Target, the bulb-type lectin domain of the Arabidopsis thaliana G-type lectin S-receptor-like serine/threonine-protein kinase At1g11300: QERAFFSGKLNDSETIVSSFRTFRFGFFSPVNSTSRYAGIWYNSVSVQTVIWVANKDKPINDSSGVISVSQDGNLVVTDGQRRVLWSTNVSTQASANSTVAELLDSGNLVLKEASSDAYLWESF

Starting antibody Fv, numbered sequentially along each chain: VH: QVQLQESGPGLVKPSQTLSLTCSFSGFSLSTSVMGVGWIRQPSGKGLEWLAHIFFRDHKLYNPSLKSRLTISKDTSKNQVSLKITSVTAADTAVYFCARVNLKGPGLDSWGQGTLVTVSS VL: DIQMTQSTSSLSASVGDRVTITCRASQSMFNSLNWYQQKPGKAVKLLIYWASRLQSGVPSRFSGSGSGTDYTLTISSLQQEDFATYFCQQPFGGRMTFGQGTKLEIK

This is the structural model for those sequences.
């Protein structure tokens, strides 16, 4: 069963999909490239169409990447050496246990506490 | 068939609030893949995106104008409204509303536009 | 911010010509790029989405191509009704920006 949210982590092969299945978030490679980026794209469209990229300046060259909610409640992209390649960098009192990343049907990726509708961060 | 039509005051004095309404038919903002956006075009110039609104009242604003913009909807009337506060001559433009189709990733149906002139 | 640049503001051509209009983005777009046509007194019309996909009802003489930062709109055999202004647009939700437009005029 595909989900629109996660807490914890997503490995290179894992994705989330918005409720109406229009958008997908996870790792992808550009056409004719083995580089891996964390991003949001149109689900089930034959022409790769990406609307947002997290680690646009720091691609991962293998399948070791992880997207996770870190201990300080930020969403981060790390490589196989645990280097942080991208982070939401929000000042928050939230912890990893209480923080959820959700992909909305607008294509917006949001970071929020599980008990709240207030966003800690949003991709748009 | 999808149709959108803008209505506005035509003439607004400086410092006042400009109010625009987009009335539309042929689709509903109750779906998560549709929205309505506002775009403006000063005479002889390019297009400038102002704001979008989607179902569940999710709103996006042009950051350079965000402090002056308010977008809202009335789903039962198939209307979307835009307010721009503290207008100046720089806000003189043709204002368009358009459907945002997230499944077809574009502004796939536009109104004809309404001219708003800011003048004393 | 993603800046969209159409380096040519106007272009003269004759009916039957092949016309190419270019658009450059300030960062890689991954095919998330649209093209629009504007004629005076008429509603703006979506032509191309996802860089290369033709919108329903648009004649097949229009095509889009490109990758990375560089995209083109091509009209393979210009018709009288194609004289208009053409805009590229990036549709990313946080900021939607248009190129400044390329006006296609009769030579």
């Amino acid at each position: 069963q595909e989900r629109a949210f996660f807490s914890g982590k997503l490995n290179d092969s894992e994705t989330i999909v918005s409720s109406f299945r229009t958008f997908r978030f996870g790792f992808f490679s550009p056409v004719n490239s083995t580089s891996r980026y964390a991003g949001i794209w149109y689900n089930s469209v034959s022409v790769q169409t990406v609307i947002w990229v997290a680690n646009k300046d720091k691609p991962i060259n293998d399948s070791s990447g992880v997207i996770s909610v870190s201990q300080d409640g930020n969403l981060v992209v790390t490589d196989g050496q645990r280097r942080v390649l991208w982070s939401t960098n929000v000042s928050t009192q939230a912890s990893a246990n209480s923080t959820v990343a959700e992909l909305l049907d607008s294509g917006n990726l949001v970071l929020k506490e599980a008990s709240s509708d207030a966003y800690l961060w949003e991709s748009f | 068939q999808v149709q959108l039509q803008e209505s506005g005051p035509g003439l607004v004095k400086p410092s006042q609030t400009l109010s625009l309404t987009c009335s539309f038919s042929g689709f509903s903002l109750s779906t998560s893949v549709m929205g309505v956006g506002w775009i403006r075009q000063p005479s002889g110039k390019g297009l400038e995106w102002l704001a979008h609104i989607f179902f569940r009242d999710h709103k996006l604003y042009n950051p350079s104008l965000k402090s002056r913009l308010t977008i809202s909807k009335d789903t039962s009337k198939n209307q979307v409204s835009l307010k721009i506060t503290s207008v100046t001559a720089a806000d003189t433009a043709v204002y368009f509303c358009a459907r945002v189709n997230l499944k077809g990733p574009g502004l796939d149906s536009w109104g004809q536009g309404t001219l708003v002139t800011v003048s004393s | 911010d993603i800046q969209m640049t159409q380096s040519t503001s106007s272009l003269s051509a004759s009916v039957g010509d092949r016309v190419t209009i270019t658009c450059r983005a300030s960062q890689s777009m991954f095919n998330s790029l649209n093209w629009y046509q504007q004629k005076p007194g008429k509603a703006v019309k979506l032509l191309i989405y996802w860089a290369s996909r033709l919108q329903s009802g648009v004649p097949s003489r229009f095509s889009g191509s490109g990758s990375g930062t560089d995209y083109t709109l091509t009209i393979s055999s210009l018709q009288q009704e194609d004289f208009a202004t053409y805009f590229c647009q990036q549709p990313f939700g946080g900021r939607m920006t248009f190129g400044q437009g390329t006006k296609l005029e009769i030579k």

Nothing was measured in the lab; every structure and every call on binding was a computed prediction.

The variant with VH L102T, VL F30V and VL G94M was predicted to bind far less strongly than the start, which remained the incumbent. VL Phe30 had nestled among target Phe28, Pro30, Val50 and Val53, VH Leu102 had met target Ser106, and VL Gly94 had grazed target Phe124. No reliable complex emerged. Losing the aromatic ring was a plausible cause, though not isolated.

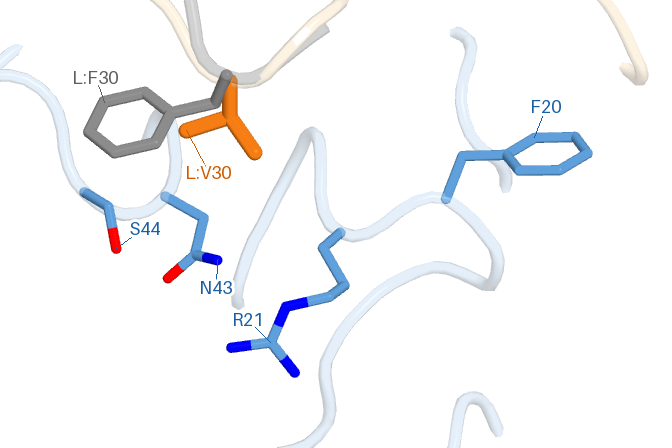
VL F30V near target Phe20, Arg21, Asn43 and Ser44, with the old binder overlaid on the new pose (old side chain gray, new orange, target blue). In every panel, a dashed line is a polar contact in that particular model; the description keeps to bonds found in a majority of the models.

VL P91E was evaluated for predicted binding, and the call was favorable. Proline had made no lasting contact, whereas glutamate hydrogen-bonded to target Tyr42, whose hydroxyl suits a carboxylate. VL Ser32 also gained a bond to the target Val50 backbone, and VL Phe92 reached target Trp52 and Val53, suggesting better-seated loops. This design became the incumbent.

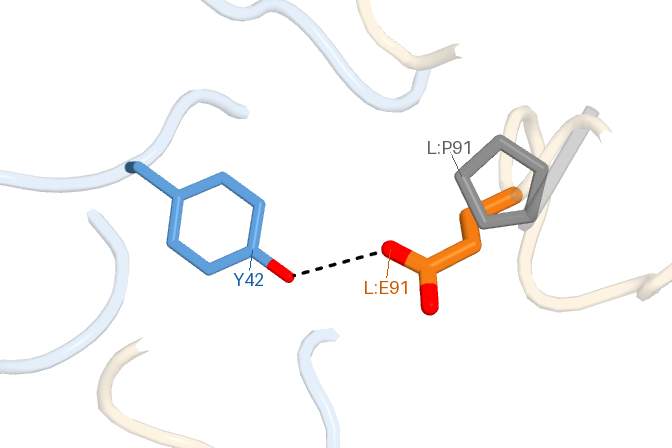
VL P91E beside target Tyr42.

Carrying VH F54K, VH H58Y and VL E91F, the binder was expected to attach far less firmly. VH Phe54 and His58 had rested against target Ser106 and Leu104, respectively, and phenylalanine could not reproduce the VL Glu91 hydrogen bond. The placement became uncertain, and blame could not be apportioned.

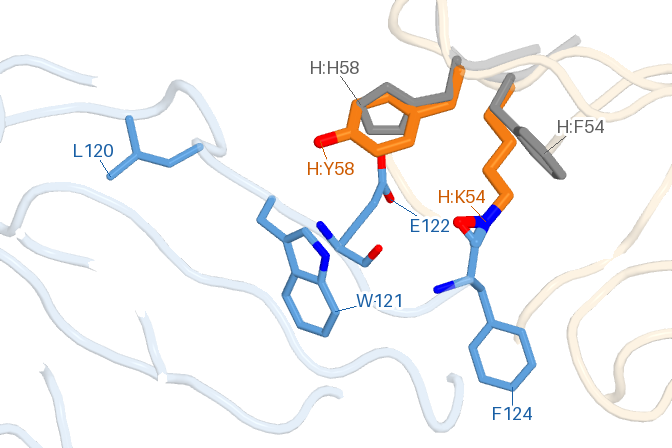
VH H58Y and F54K near target Leu120, Trp121, Glu122 and Phe124, with the old binder overlaid on the new pose.

VH L60S left predicted binding about level with the incumbent. Serine gave up leucine's contact with target Phe124, while VH His58 gained a hydrogen bond to target Tyr119 and VH Lys103 met target Phe20. These changes may have offset each other. Leucine was kept.

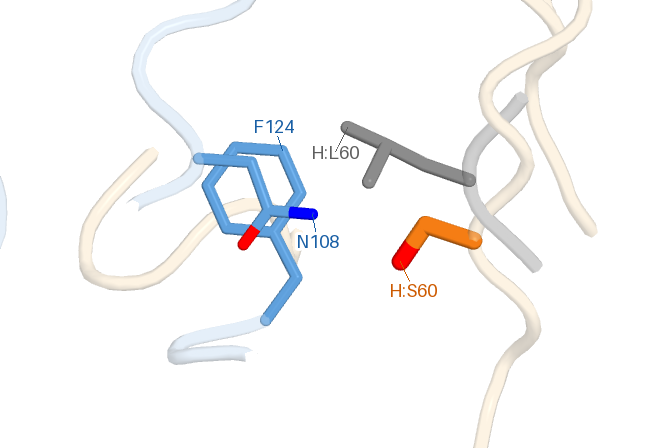
VH L60S with target Asn108 and Phe124.

With VL F92I, the modelled interaction was far weaker than the incumbent's. This CDR-H3 neighbor in CDR-L3 had lain along target Val50, Ile51, Trp52 and Val53; with isoleucine, the binder could not be placed reliably. Hydrophobicity alone seemed insufficient for this stretch.

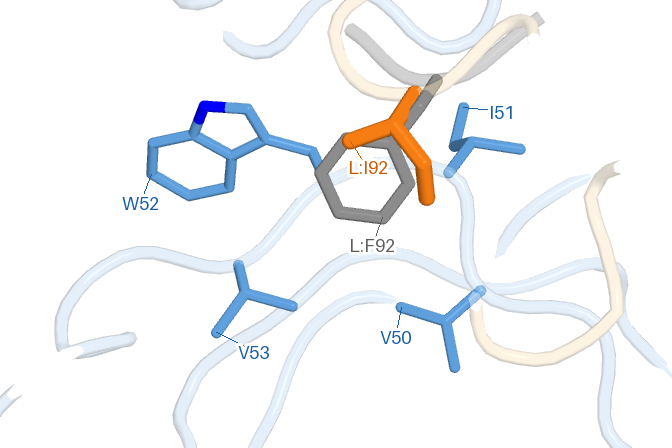
VL F92I with target Val50, Ile51, Trp52 and Val53.

The VL S32M variant was predicted to bind much less strongly. The CDR-L1 serine had hydrogen-bonded to the target Val50 backbone. Methionine removed the hydroxyl and added bulk, either of which might explain why no convincing complex formed.

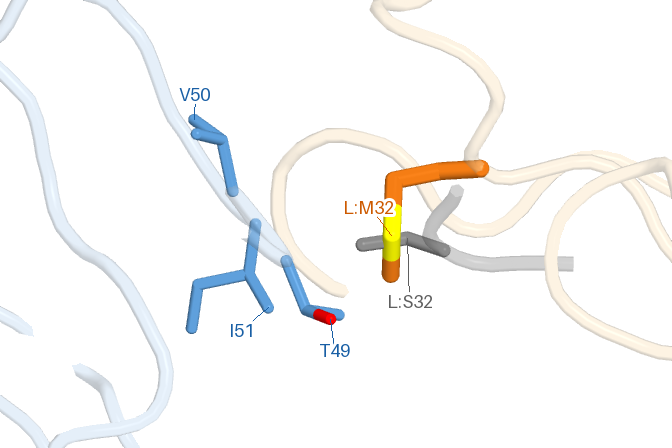
VL S32M with target Thr49, Val50 and Ile51.

For VH R56I, the computed call on binding was strongly unfavorable. The CDR-H2 arginine had leaned on target Phe20 and formed a salt bridge with target Asp105. Isoleucine left the pose unresolved, probably because it offered neither the charge nor the reach.

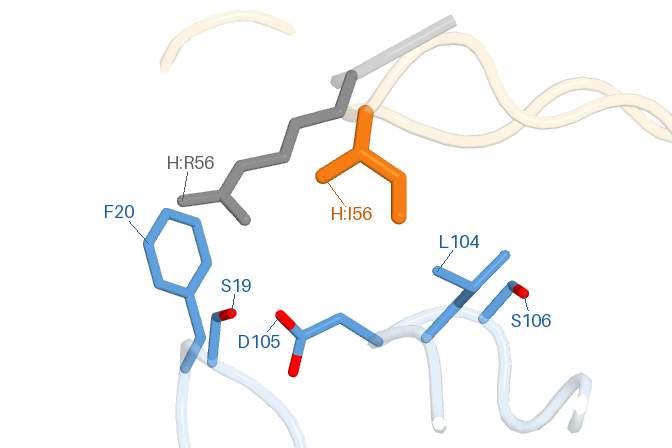
VH R56I with target Ser19, Phe20 and Asp105.

Carrying VH R56D, VH H58E and VL R53N, the binder was expected to attach much less firmly. The original residues had engaged target Asp105, Leu104 and Ser46, respectively, and no trustworthy arrangement replaced them. Putting an acid where arginine had paired with target Asp105 may have caused repulsion.

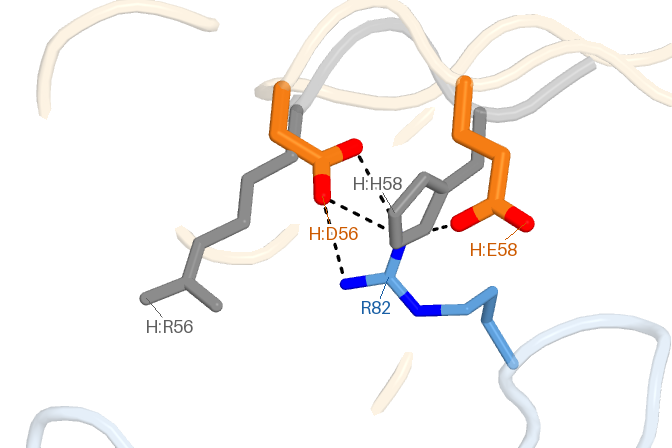
VH H58E and R56D near target Arg82, with the old binder overlaid on the new pose.

VH L102M, VL F30V and VL R53M together sent predicted binding far below the incumbent's. VH Leu102 had only skimmed the target, so the likelier costs were the VL Phe30 ring and the VL Arg53 hydrogen bond to target Ser46. The new pose was too uncertain to confirm this.

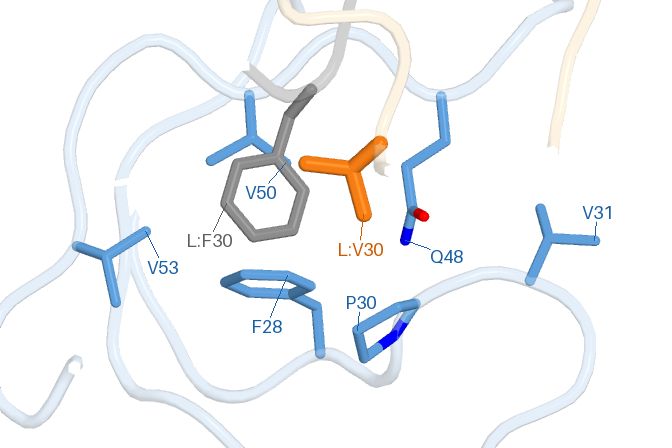
VL F30V with target Phe28, Pro30, Val50 and Val53.

With VH L102P, VL N31G and VL F92L, the modelled interaction was far weaker than the incumbent's. VL Asn31 had touched target Val47 and bonded to the target Gln48 backbone. That side chain and the VL Phe92 ring were both removed, while proline may have distorted CDR-H3. No dependable pose remained.

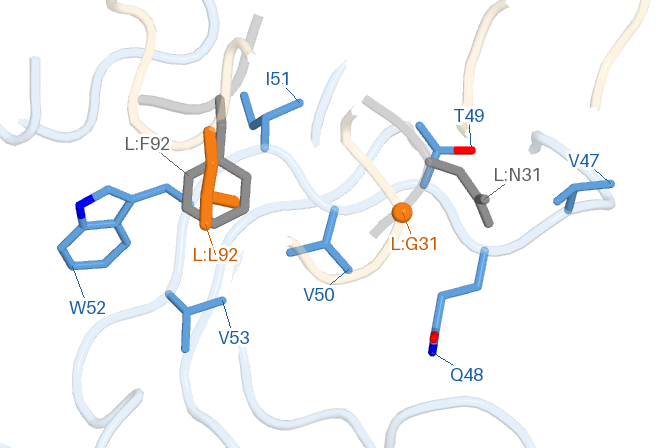
VL F92L and N31G along target Val47 through Val53.

The VL E91L variant was predicted to bind less strongly. Leucine could not hydrogen-bond to target Tyr42 and merely brushed target Ile51. Bonds from VL Gln27 to target Lys56 and VL Arg53 to target Ser46 also disappeared, despite gains elsewhere. The position appeared to need a polar partner for the tyrosine, beyond simply being rid of proline.

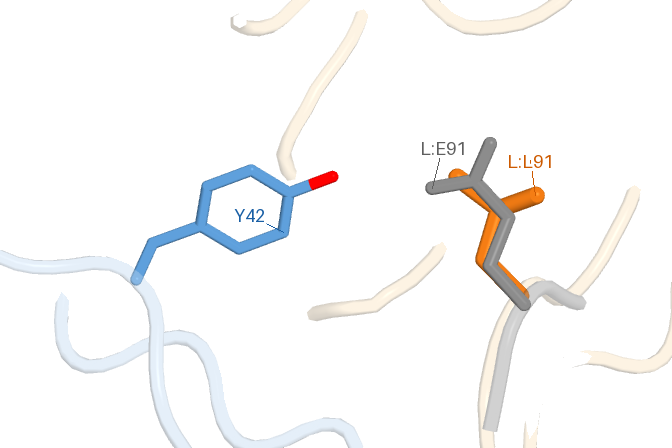
VL E91L beside target Tyr42.

VH H58W was evaluated for predicted binding, and the call was unfavorable. Histidine had contacted target Leu104; tryptophan instead lay against target Asp105 and Ser106. VH Phe54 lost its contact with that serine, perhaps displaced by the larger ring, and VL Gln27 lost its bond to target Lys56.

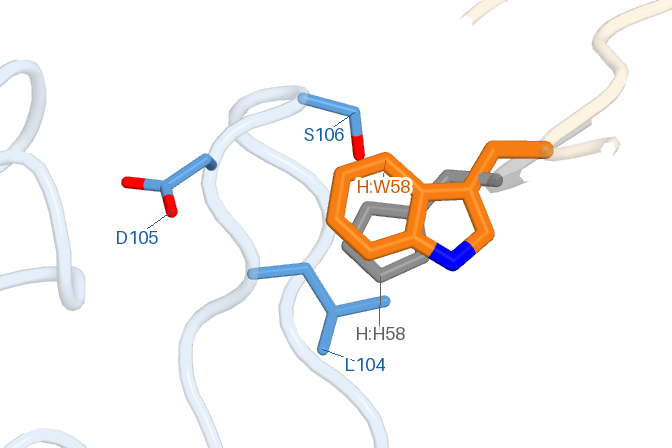
VH H58W with target Leu104, Asp105 and Ser106.

Carrying VH G104T, the binder was expected to attach far less firmly. Glycine had only grazed target Tyr42, so contacts did not explain the loss of a reliable pose. CDR-H3 may have needed glycine's small size or backbone freedom.

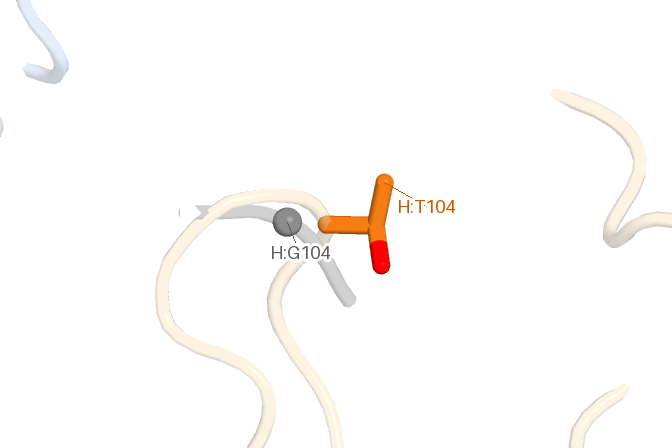
VH G104T, with no target residue close enough to draw.

VL F30N, F92W and G93W put predicted binding far below the incumbent's. Both phenylalanines had covered the hydrophobic surface around target Val50, and VL Gly93 had paired backbone to backbone with target Ile51. No credible complex resulted, possibly because CDR-L1 lost a hydrophobic anchor while CDR-L3 became crowded.

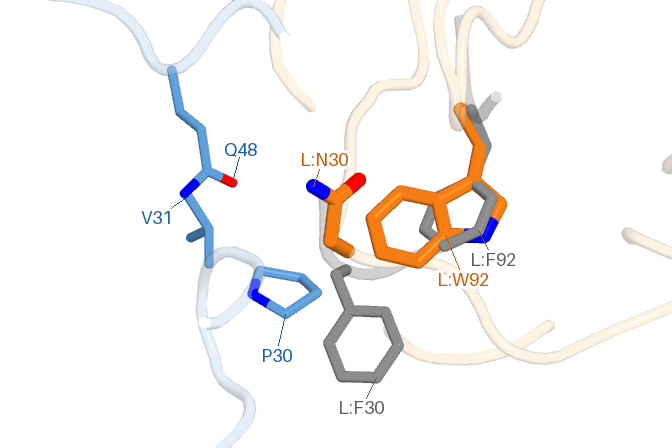
VL F30N and F92W near target Pro30, Val31 and Gln48, with the old binder overlaid on the new pose.

With VL F92V, the modelled interaction was much weaker than the incumbent's. Like isoleucine, valine gave no settled placement, supporting the inference that a short, branched side chain could not span target Val50 through Val53 as the flat ring had.

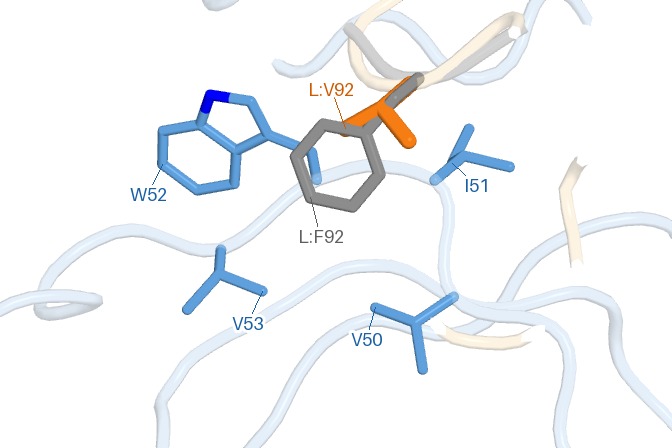
VL F92V with target Val50, Ile51, Trp52 and Val53.

The VH V33I variant was predicted to bind about as strongly as the incumbent. Either CDR-H1 side chain rested against target Phe20, and the extra carbon apparently added little. Valine was kept.

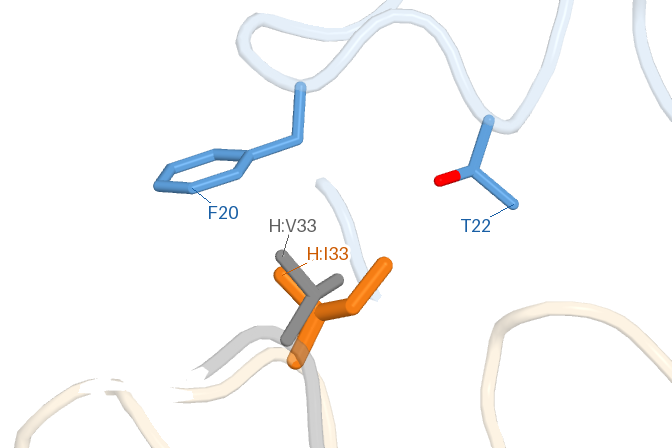
VH V33I with target Phe20 and Thr22.

For VH V100R, the computed call on binding was favorable. Valine had made no persistent contact, but the longer arginine reached from CDR-H3 to hydrogen-bond with target Tyr42. A tyrosine hydroxyl can both donate and accept, which may have let it serve VL Glu91 as well. VL Arg95 also gained a bond to the target Phe124 backbone. This design became the incumbent.

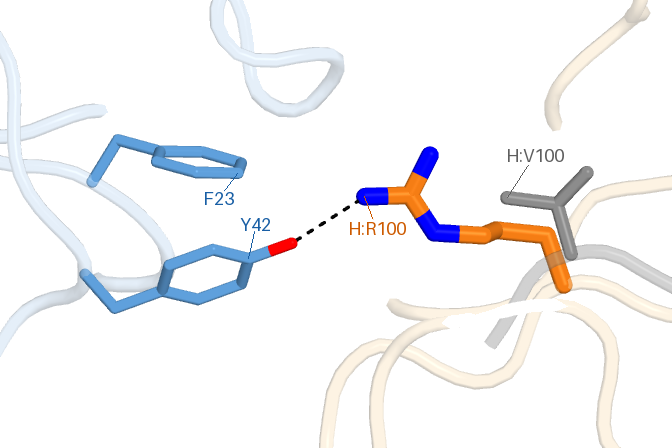
VH V100R with target Phe23 and Tyr42.

Carrying VL N31G, the binder was expected to attach less firmly. Glycine lost asparagine's contacts with target Val47 and Gln48, and neighboring VL Phe30 lost both its packing and its backbone bond with target Val50. Asparagine seemed to hold CDR-L1 in register, and new CDR-H2 contacts did not compensate.

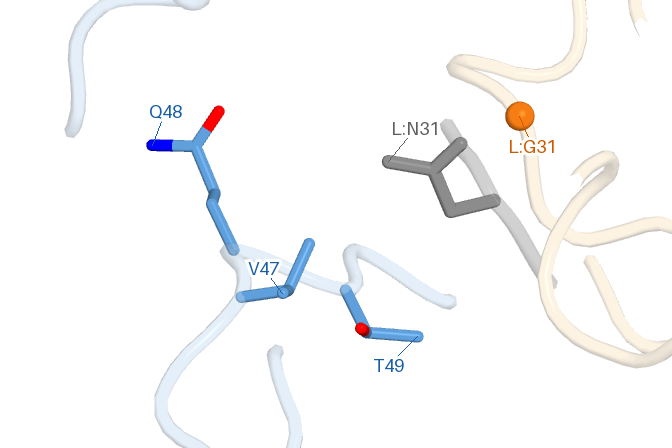
VL N31G with target Val47, Gln48 and Thr49.

VH H58E, VL Q27W and VL W50V together raised predicted binding above the incumbent's. VH Glu58 kept the contact with target Leu104 and added hydrogen bonds to target Ser106 and Asn108. VL Trp27 lay against target Val53 and Lys56, where glutamine had only brushed the lysine. VL Val50 met target Val45 and Val47, whereas tryptophan had met target Tyr42, Val45 and Thr49. VL Phe30 let go of target Val53, and VL Ser32 lost its bond to the target backbone. The mutations were kept as a set, with no individual credit assignable.

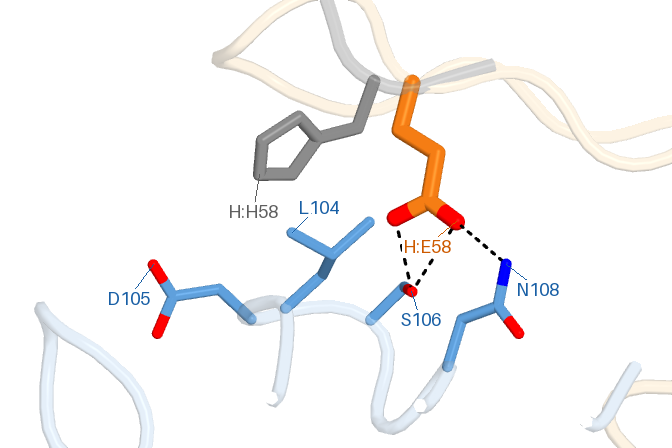
VH H58E with target Leu104, Asp105, Ser106 and Asn108.

That design was the best overall and was predicted to bind far better than the start. It carried VH H58E and V100R with VL Q27W, W50V and P91E: VH: QVQLQESGPGLVKPSQTLSLTCSFSGFSLSTSVMGVGWIRQPSGKGLEWLAHIFFRDEKLYNPSLKSRLTISKDTSKNQVSLKITSVTAADTAVYFCARRNLKGPGLDSWGQGTLVTVSS VL: DIQMTQSTSSLSASVGDRVTITCRASWSMFNSLNWYQQKPGKAVKLLIYVASRLQSGVPSRFSGSGSGTDYTLTISSLQQEDFATYFCQQEFGGRMTFGQGTKLEIK

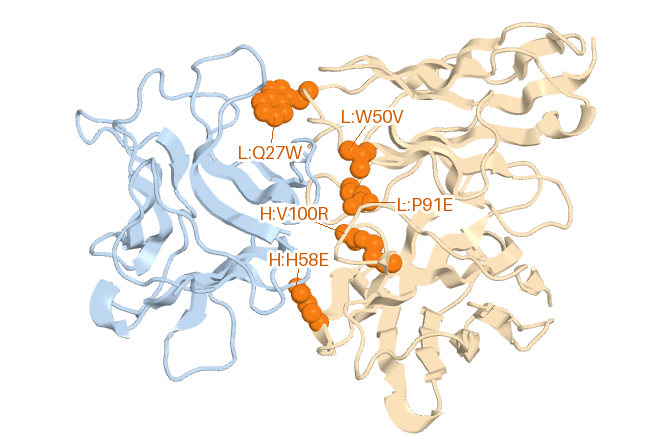
The final complex, with the target pale blue, the binder pale orange and side chains differing from the start as orange spheres.

The predictions favored aromatic cover for the hydrophobic surface around target Val50 through Val53, most clearly from VL Phe92. VL Phe30 and Trp27 also lay there, though those positions were only mutated in combination. Along the target backbone, the favored residues were small or hydrogen-bonding: VL Asn31, VL Ser32 and, less certainly, VL Gly93. Target Tyr42 was best served by the polar ends of VL Glu91 and VH Arg100, and target Asp105 by the positive charge of VH Arg56. VH Glu58 supplied hydrogen bonds nearby, although its benefit was never isolated.

VH positions 33 and 60 tolerated the mutations tried. The predictions argued against aliphatic replacements for VL Phe92, hydrophobic replacements for VL Ser32, VL Glu91 or VH Arg56, glycine at VL 31, tryptophan at VH 58, and added bulk at VH Gly104.